A leucine flanked by methionines and charged side chains lies at the middle of the site considered here, the N-terminal helix of a SnoaL-like domain-containing protein. The binder is a helical minibinder of 63 residues. All structures are predicted, and each outcome is computed from them rather than measured.

Target sequence: MNMEDLERRLRVMEDVEEIKRLKARYCAYCDDNYNATAIASLFTEDAVWDGGIRGRADGRQGIHDFFFQASQRLPFAIHMVMNPDIEVNGDTATGSWYLFQACTYAEDNQAIWGSGRYDEEYVRLDGVWMFKHLKLTWFFWTPFEQGWAKAQFS

Starting binder sequence: QKLNPEEDEILRRFHKLLRRDYEVDITFEDLERAFFAADDPDQMLFDAFIAGKQANAERHYLR

Folding the sequences together gives this model.
Amino acid sequence: MNMEDLERRLRVMEDVEEIKRLKARYCAYCDDNYNATAIASLFTEDAVWDGGIRGRADGRQGIHDFFFQASQRLPFAIHMVMNPDIEVNGDTATGSWYLFQACTYAEDNQAIWGSGRYDEEYVRLDGVWMFKHLKLTWFFWTPFEQGWAKAQFS
Amino acid sequence: QKLNPEEDEILRRFHKLLRRDYEVDITFEDLERAFFAADDPDQMLFDAFIAGKQANAERHYLR
Repeated sequence: MNMEDLERRLRVMEDVEEIKRLKARYCAYCDDNYNATAIASLFTEDAVWDGGIRGRADGRQGIHDFFFQASQRLPFAIHMVMNPDIEVNGDTATGSWYLFQACTYAEDNQAIWGSGRYDEEYVRLDGVWMFKHLKLTWFFWTPFEQGWAKAQFS
Repeated sequence: QKLNPEEDEILRRFHKLLRRDYEVDITFEDLERAFFAADDPDQMLFDAFIAGKQANAERHYLR
């Protein structure tokens, strides 16, 4: 039995599943009224959350504050992520995902939906996988009643 | 017959992956038995992983 090869291959399989769980927790915390403390805890101290046209936050404290504000403006959100493509290299990894999202803006009680692509970097620190860099590129972000065919952005 | 500490660790991690992440209903004792019975234990573990991953995907897509 090649124990070193088994260990190496098993570690990669475990890491991929842990990163999927990390992403699922991110989505669950966002859908938990944008639980800012829980969301921020998934990011490294110097991490970046780059939401493109939806904003940018630098560092764990910046990410906390950004999502605290989001919790005030977006009383409903649901993040559906799919099509993971994850590559692990030791204690670092990259991943891409597709996003389909629905939300409500509090101001006008307006239903919004959107789709985008995540391109992410992860690091394992003290046995825990965390986000180092999260970039979201939007394909559309538009009122539900309008739909993406009339305008991808509004 | 008996797993050495390194084999035991690997099998327990593999068992956890199968049980928790791929929902394969196998006991550790059954996995251990299969490990010792296999002509190629390394290949048996990866065959079980592939089968478990495929079955889990089918369970979630057939819903």

In the starting model, binder helix 1 runs along the target from Met3, past the central Leu10, to Arg21. Binder helices 2 and 3 meet the stretch from target Met1 to Met13.

In the first design, aspartate 42 to alanine renders the binder stickier toward the target, as modelled. In binder helix 3, Asp42 touches target Met1 and hydrogen-bonds to the backbone of Asn2. Ala42 gives up that bond but nestles against target Met1, Asn2, Met3 and Leu6, suggesting that this largely nonpolar patch prefers a nonpolar partner to a carboxylate. The substitution is carried forward.

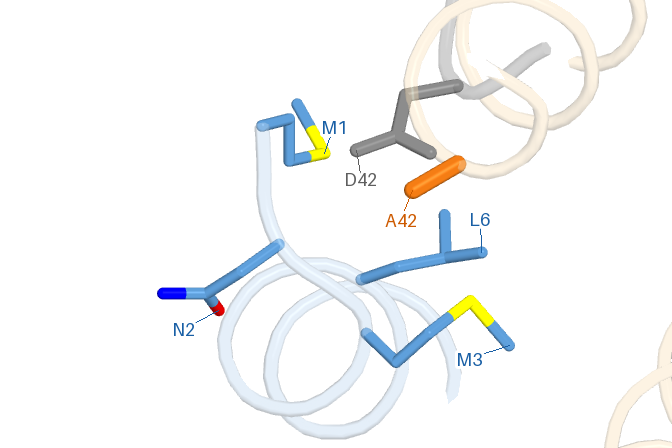
Aspartate 42 to alanine, with the old side chain in gray, the new one in orange, and target Met1, Asn2, Met3 and Leu6 in blue. In every panel, a dashed line is a polar contact in that particular model; the text follows the consensus of the predictions, so the two can differ.

Incorporating aspartate 21 to tyrosine is expected to reduce affinity relative to the best design so far. Asp21, in binder helix 1, forms a salt bridge with target Arg21. Tyrosine lies against target Glu17 and Arg21 and hydrogen-bonds to Glu18, but the bridge is gone, as is that between binder Arg20 and target Glu18. The new contacts apparently do not repay the lost charge pairing, and Asp21 stays.

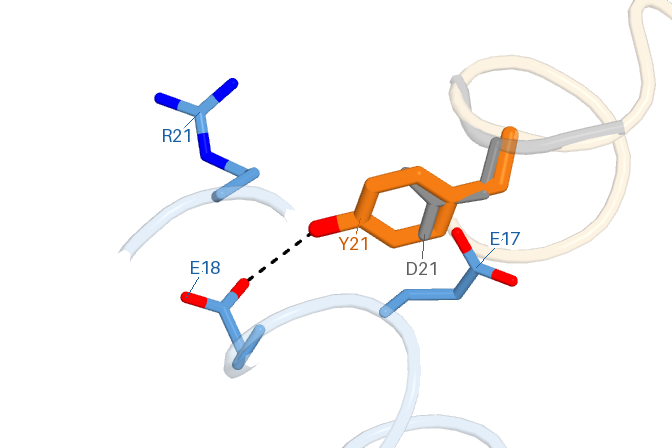
Aspartate 21 to tyrosine, with target Glu17, Glu18 and Arg21.

With arginine 13 to isoleucine, predicted binding weakens sharply. Arg13 extends from binder helix 1 across target Leu10 and forms salt bridges with Glu7 and Glu14. The variant cannot be placed reliably on the target, plausibly because a short, uncharged side chain cannot engage those glutamates. Arg13 is retained.

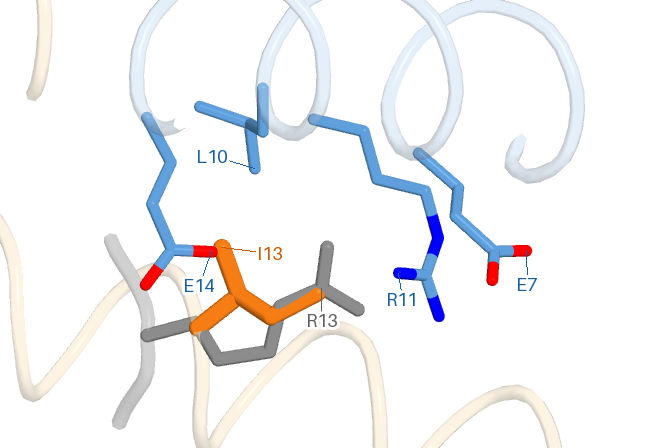
Arginine 13 to isoleucine, with target Glu7, Leu10, Arg11 and Glu14.

In the computational screen, phenylalanine 46 to glutamine is predicted to weaken binding. The ring, on binder helix 3, rests against target Met1 and Arg9, whereas glutamine reaches only Met1. Binder Ala42 also loses touch with target Met3. A broad nonpolar face seems better able to cover this surface than a polar amide, and Phe46 is kept.

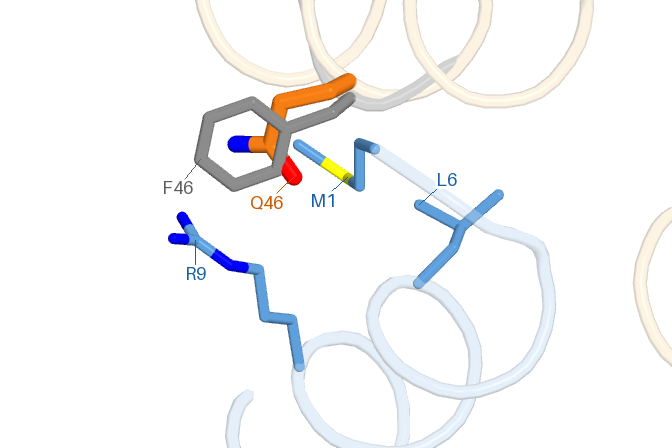
Phenylalanine 46 to glutamine, with target Met1, Leu6 and Arg9.

As for alanine 42 to leucine, computed affinity for the target is left about as it is. Leucine touches target Met1, Asn2, Met3 and Leu6, just as alanine does. Elsewhere, binder Glu6 gains and Phe35 loses contact with target Met3, while binder Leu17 and Arg20 add contacts with target Glu17 and Arg21, respectively. The extra bulk appears tolerated but unrewarded, so Ala42 remains.

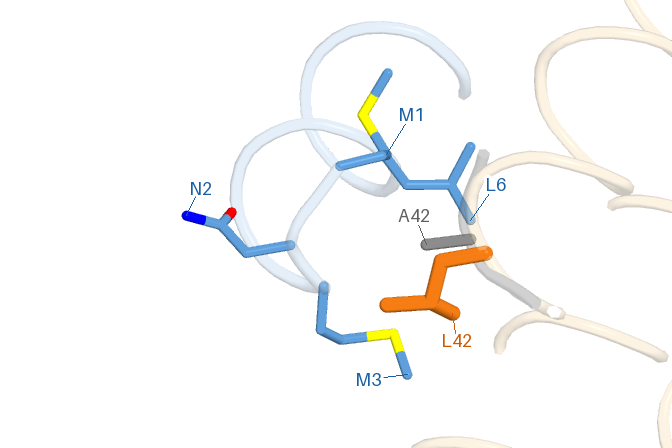
Alanine 42 to leucine, with target Met1, Asn2, Met3 and Leu6.

With phenylalanine 35 to valine, the modelled affinity of the binder for the target falls. Phe35 reaches from binder helix 2 to target Met3. Valine may be too short to span that gap or to support the neighboring helices, although the variant's position on the target is too uncertain to tell. The substitution is dropped.

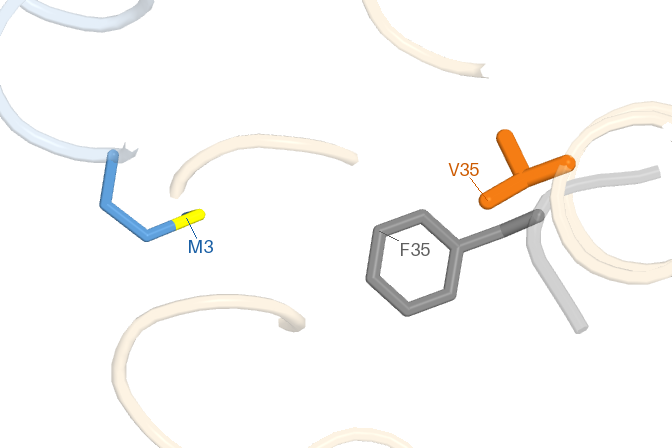
Phenylalanine 35 to valine, with target Met3.

In the next design, isoleucine 10 to tyrosine is predicted to make the binder less sticky toward the target. In the best design so far, Ile10 of helix 1 sits against target Met3 and Glu7. No dependable bound arrangement emerges for tyrosine, whose long ring may fit poorly where a compact aliphatic group sat. Ile10 stays.

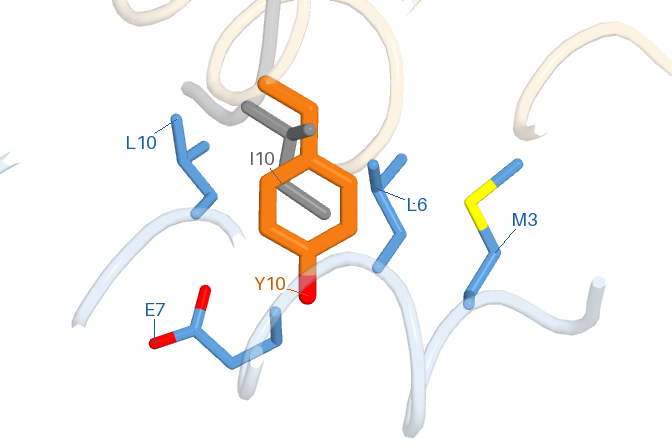
Isoleucine 10 to tyrosine, with target Met3, Leu6, Glu7 and Leu10.

Incorporating arginine 13 to valine is expected to reduce affinity greatly. Like isoleucine, valine offers no charge to target Glu7 and Glu14, and again the complex cannot be modelled with confidence. Lost salt bridges are the likeliest cause, though both replacements are also β-branched and less suited to a helix. The binder keeps Arg13.

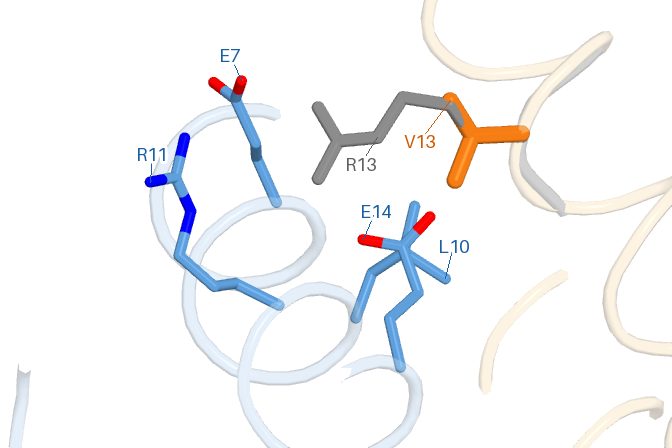
Arginine 13 to valine, laid onto the earlier design's pose, with target Glu7, Leu10, Arg11 and Glu14.

With leucine 17 to phenylalanine, computed binding becomes much weaker. Leu17, in binder helix 1, lies against target Met13, and the variant finds no well-defined position on the target. A rigid aromatic ring may crowd the place where the helices meet. Leu17 is retained.

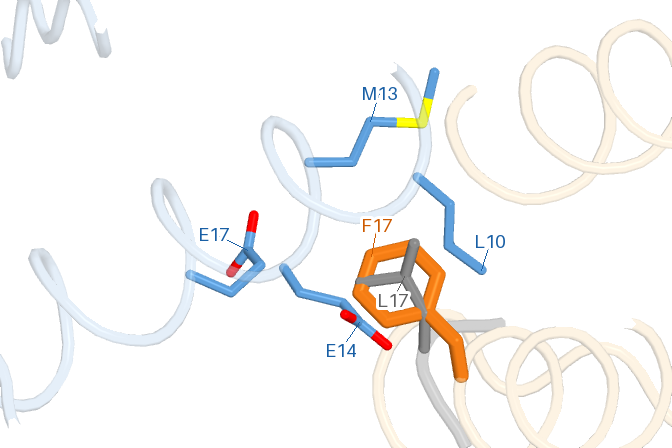
Leucine 17 to phenylalanine, with target Leu10, Met13, Glu14 and Glu17.

The screen predicts that isoleucine 10 to valine weakens binding. Valine still touches target Met3 and Glu7, and binder Phe14 even gains contact with target Leu6, so the contacts do not explain the decline. Taken with the tyrosine design, the result suggests that this position prefers a side chain of about isoleucine's size, and Ile10 is kept.

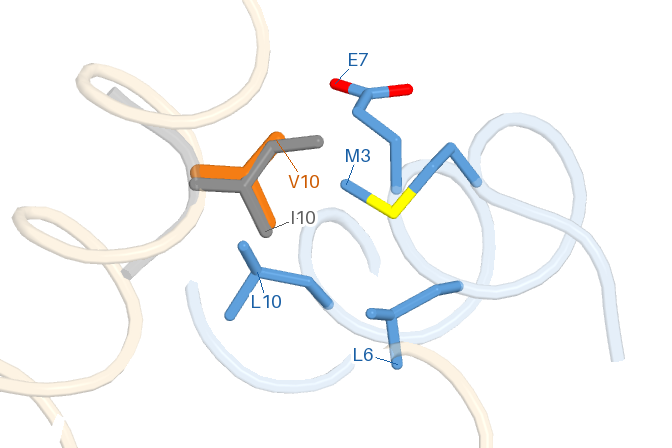
Isoleucine 10 to valine, with target Met3, Leu6, Glu7 and Leu10.

As for phenylalanine 49 to leucine, predicted affinity for the target improves greatly. Phe49, in binder helix 3, touches only target Met13, while leucine meets both Leu10 and Met13. Contacts along binder helix 1 shift too: Leu17 trades target Met13 for Glu14 and Glu17, and Tyr22 gains Met13 while losing its hydrogen bond to Glu17. The smaller aliphatic side chain may let the helices settle together more snugly. Leu49 is carried forward with Ala42.

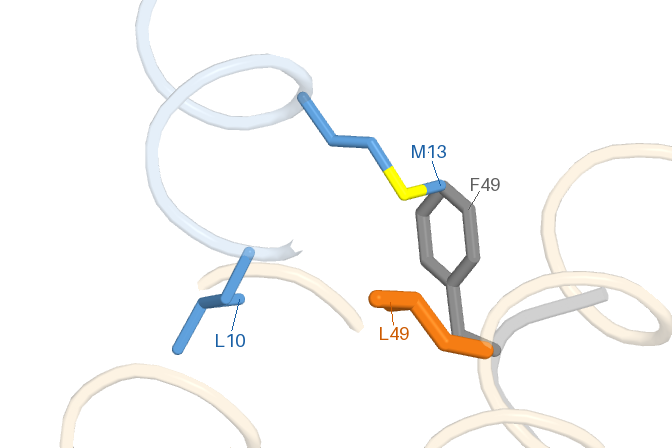
Phenylalanine 49 to leucine, with target Leu10 and Met13.

With aspartate 21 to asparagine, the binder's computed affinity for the target falls. Asparagine keeps the contact with target Glu17 but loses the salt bridge to Arg21, and binder Arg20 no longer leans on that arginine. Because the size hardly changes, the negative charge itself appears valuable, despite the like charge of Glu17 nearby. Asp21 remains.

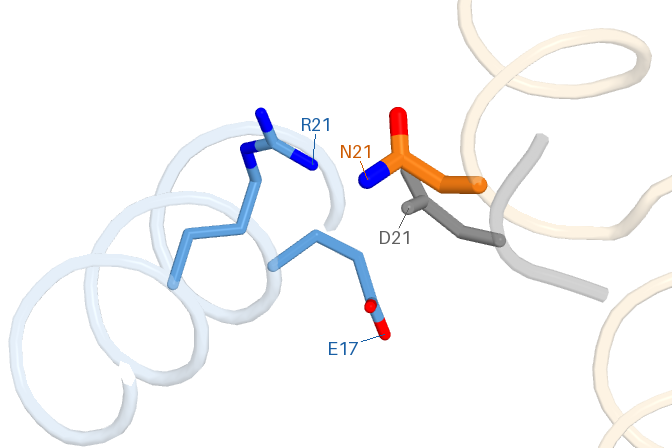
Aspartate 21 to asparagine, with target Glu17 and Arg21.

In the model, leucine 17 to valine renders the binder less sticky toward the target. Leu17 now spans target Glu14 and Glu17, but the shorter valine reaches only Glu14. Since phenylalanine also fares poorly, the position seems to need leucine's reach without added bulk. The substitution is not kept.

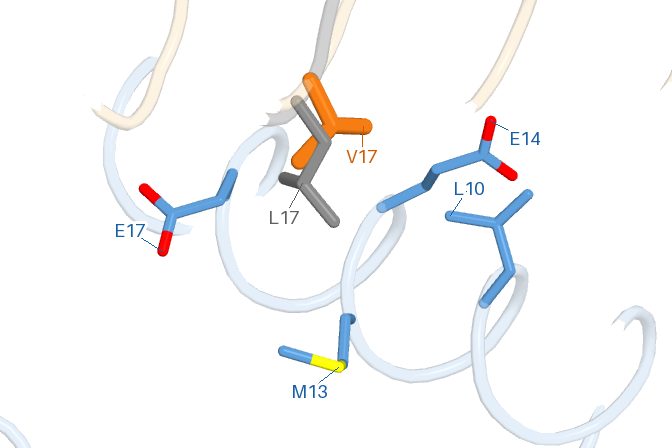
Leucine 17 to valine, with target Leu10, Met13, Glu14 and Glu17.

Incorporating tyrosine 22 to alanine is expected to cut affinity severely. Tyr22, in binder helix 1, covers target Met13 and Glu17, whereas alanine makes no lasting contact. Binder Leu17 also loses target Glu17, and binder Ala42 loses target Asn2 and Met3. New contacts, including a salt bridge from binder Lys53 to target Glu17, apparently cannot replace a ring that may help seat the whole interface. Tyr22 stays.

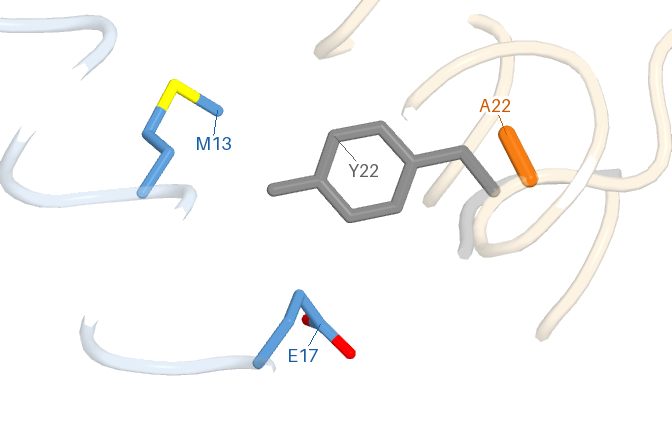
Tyrosine 22 to alanine, with target Met13 and Glu17.

With phenylalanine 14 to valine, predicted binding improves by a wide margin. In the best design so far, Phe14 of helix 1 only grazes target Leu10. Valine sits against that leucine, and binder Leu17 regains target Met13. The bulky ring may have hindered a close fit that the compact side chain allows. Val14 is carried forward with Ala42 and Leu49.

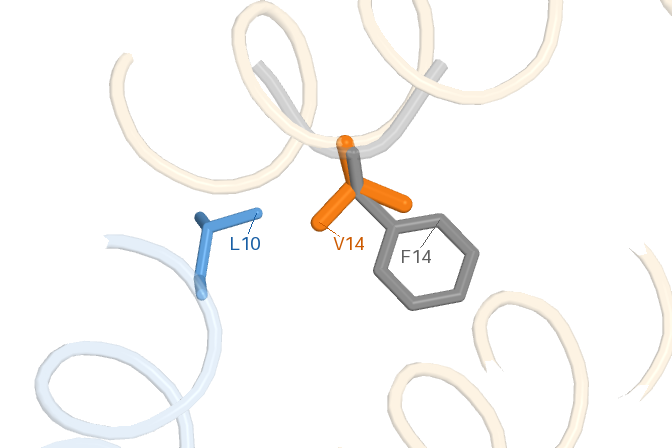
Phenylalanine 14 to valine, with target Leu10.

Screened on this updated background, aspartate 21 to tyrosine is again predicted to weaken binding. Tyrosine touches target Glu17 and Arg21 and hydrogen-bonds to Glu18, at the cost of the salt bridge to Arg21. Binder Arg20 also loses its bridge to target Glu18 and its contact with Arg21. The preference for charge pairing seems to outlast the changes elsewhere, and Asp21 is retained.

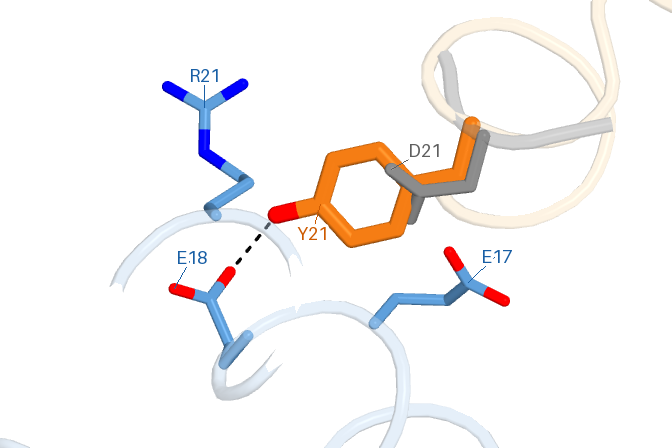
Aspartate 21 to tyrosine, shown beside target Glu17, Glu18 and Arg21.

As for phenylalanine 46 to tryptophan, modelled affinity for the target is essentially unchanged. Tryptophan preserves the current contacts with target Met1, Leu6 and Arg9 and adds Met13, without evident benefit. Set beside the glutamine design, this suggests that an aromatic face is useful and that phenylalanine supplies enough of one. Phe46 is kept.

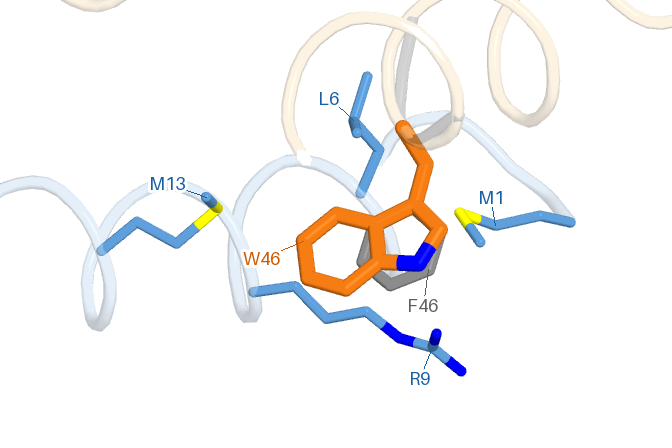
Phenylalanine 46 to tryptophan, with target Met1, Leu6, Arg9 and Met13.

The best design overall combines phenylalanine 14 to valine, aspartate 42 to alanine and phenylalanine 49 to leucine. It is predicted to bind far better than the starting design, and its interface is modelled with confidence.

Final binder sequence: QKLNPEEDEILRRVHKLLRRDYEVDITFEDLERAFFAADDPAQMLFDALIAGKQANAERHYLR

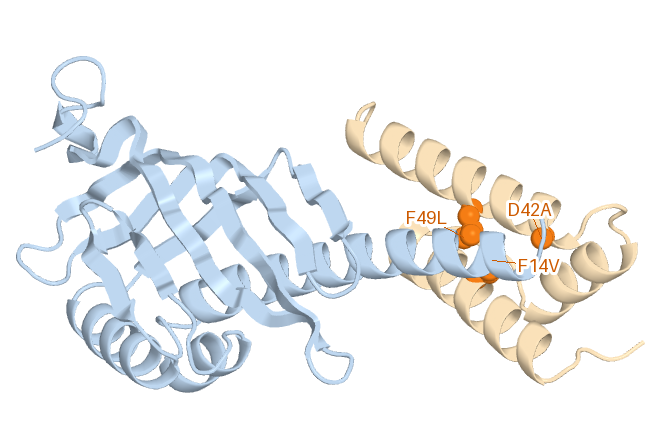
The final complex, with the target in pale blue, the binder in pale orange, and side chains that differ from the start as orange spheres.

For this target, the predictions favor closely fitted aliphatic side chains at the center of the interface: binder Val14 against target Leu10, and binder Leu17 and Leu49 against target Met13. Phenylalanine fares much worse at each of these positions. Toward the target's N terminus, they favor isoleucine at binder position 10 and a nonpolar residue, alanine or leucine, at 42. Aromatic rings are preferred around this center, with binder Tyr22 on target Met13 and Glu17, binder Phe35 on target Met3, and phenylalanine or tryptophan at binder position 46 over target Met1, Leu6 and Arg9.

The predictions also favor complementary charges, pairing binder Arg13 with target Glu7 and Glu14, and binder Asp21 with target Arg21. Binder Arg20 pairs with target Glu18 as well, though no design tests it directly. The changes to avoid, on these predictions, are removing the charge at binder position 13 or 21, shrinking 10 or 17 to valine or enlarging them to a ring, and exchanging the rings at 22, 35 and 46 for smaller, nonaromatic side chains.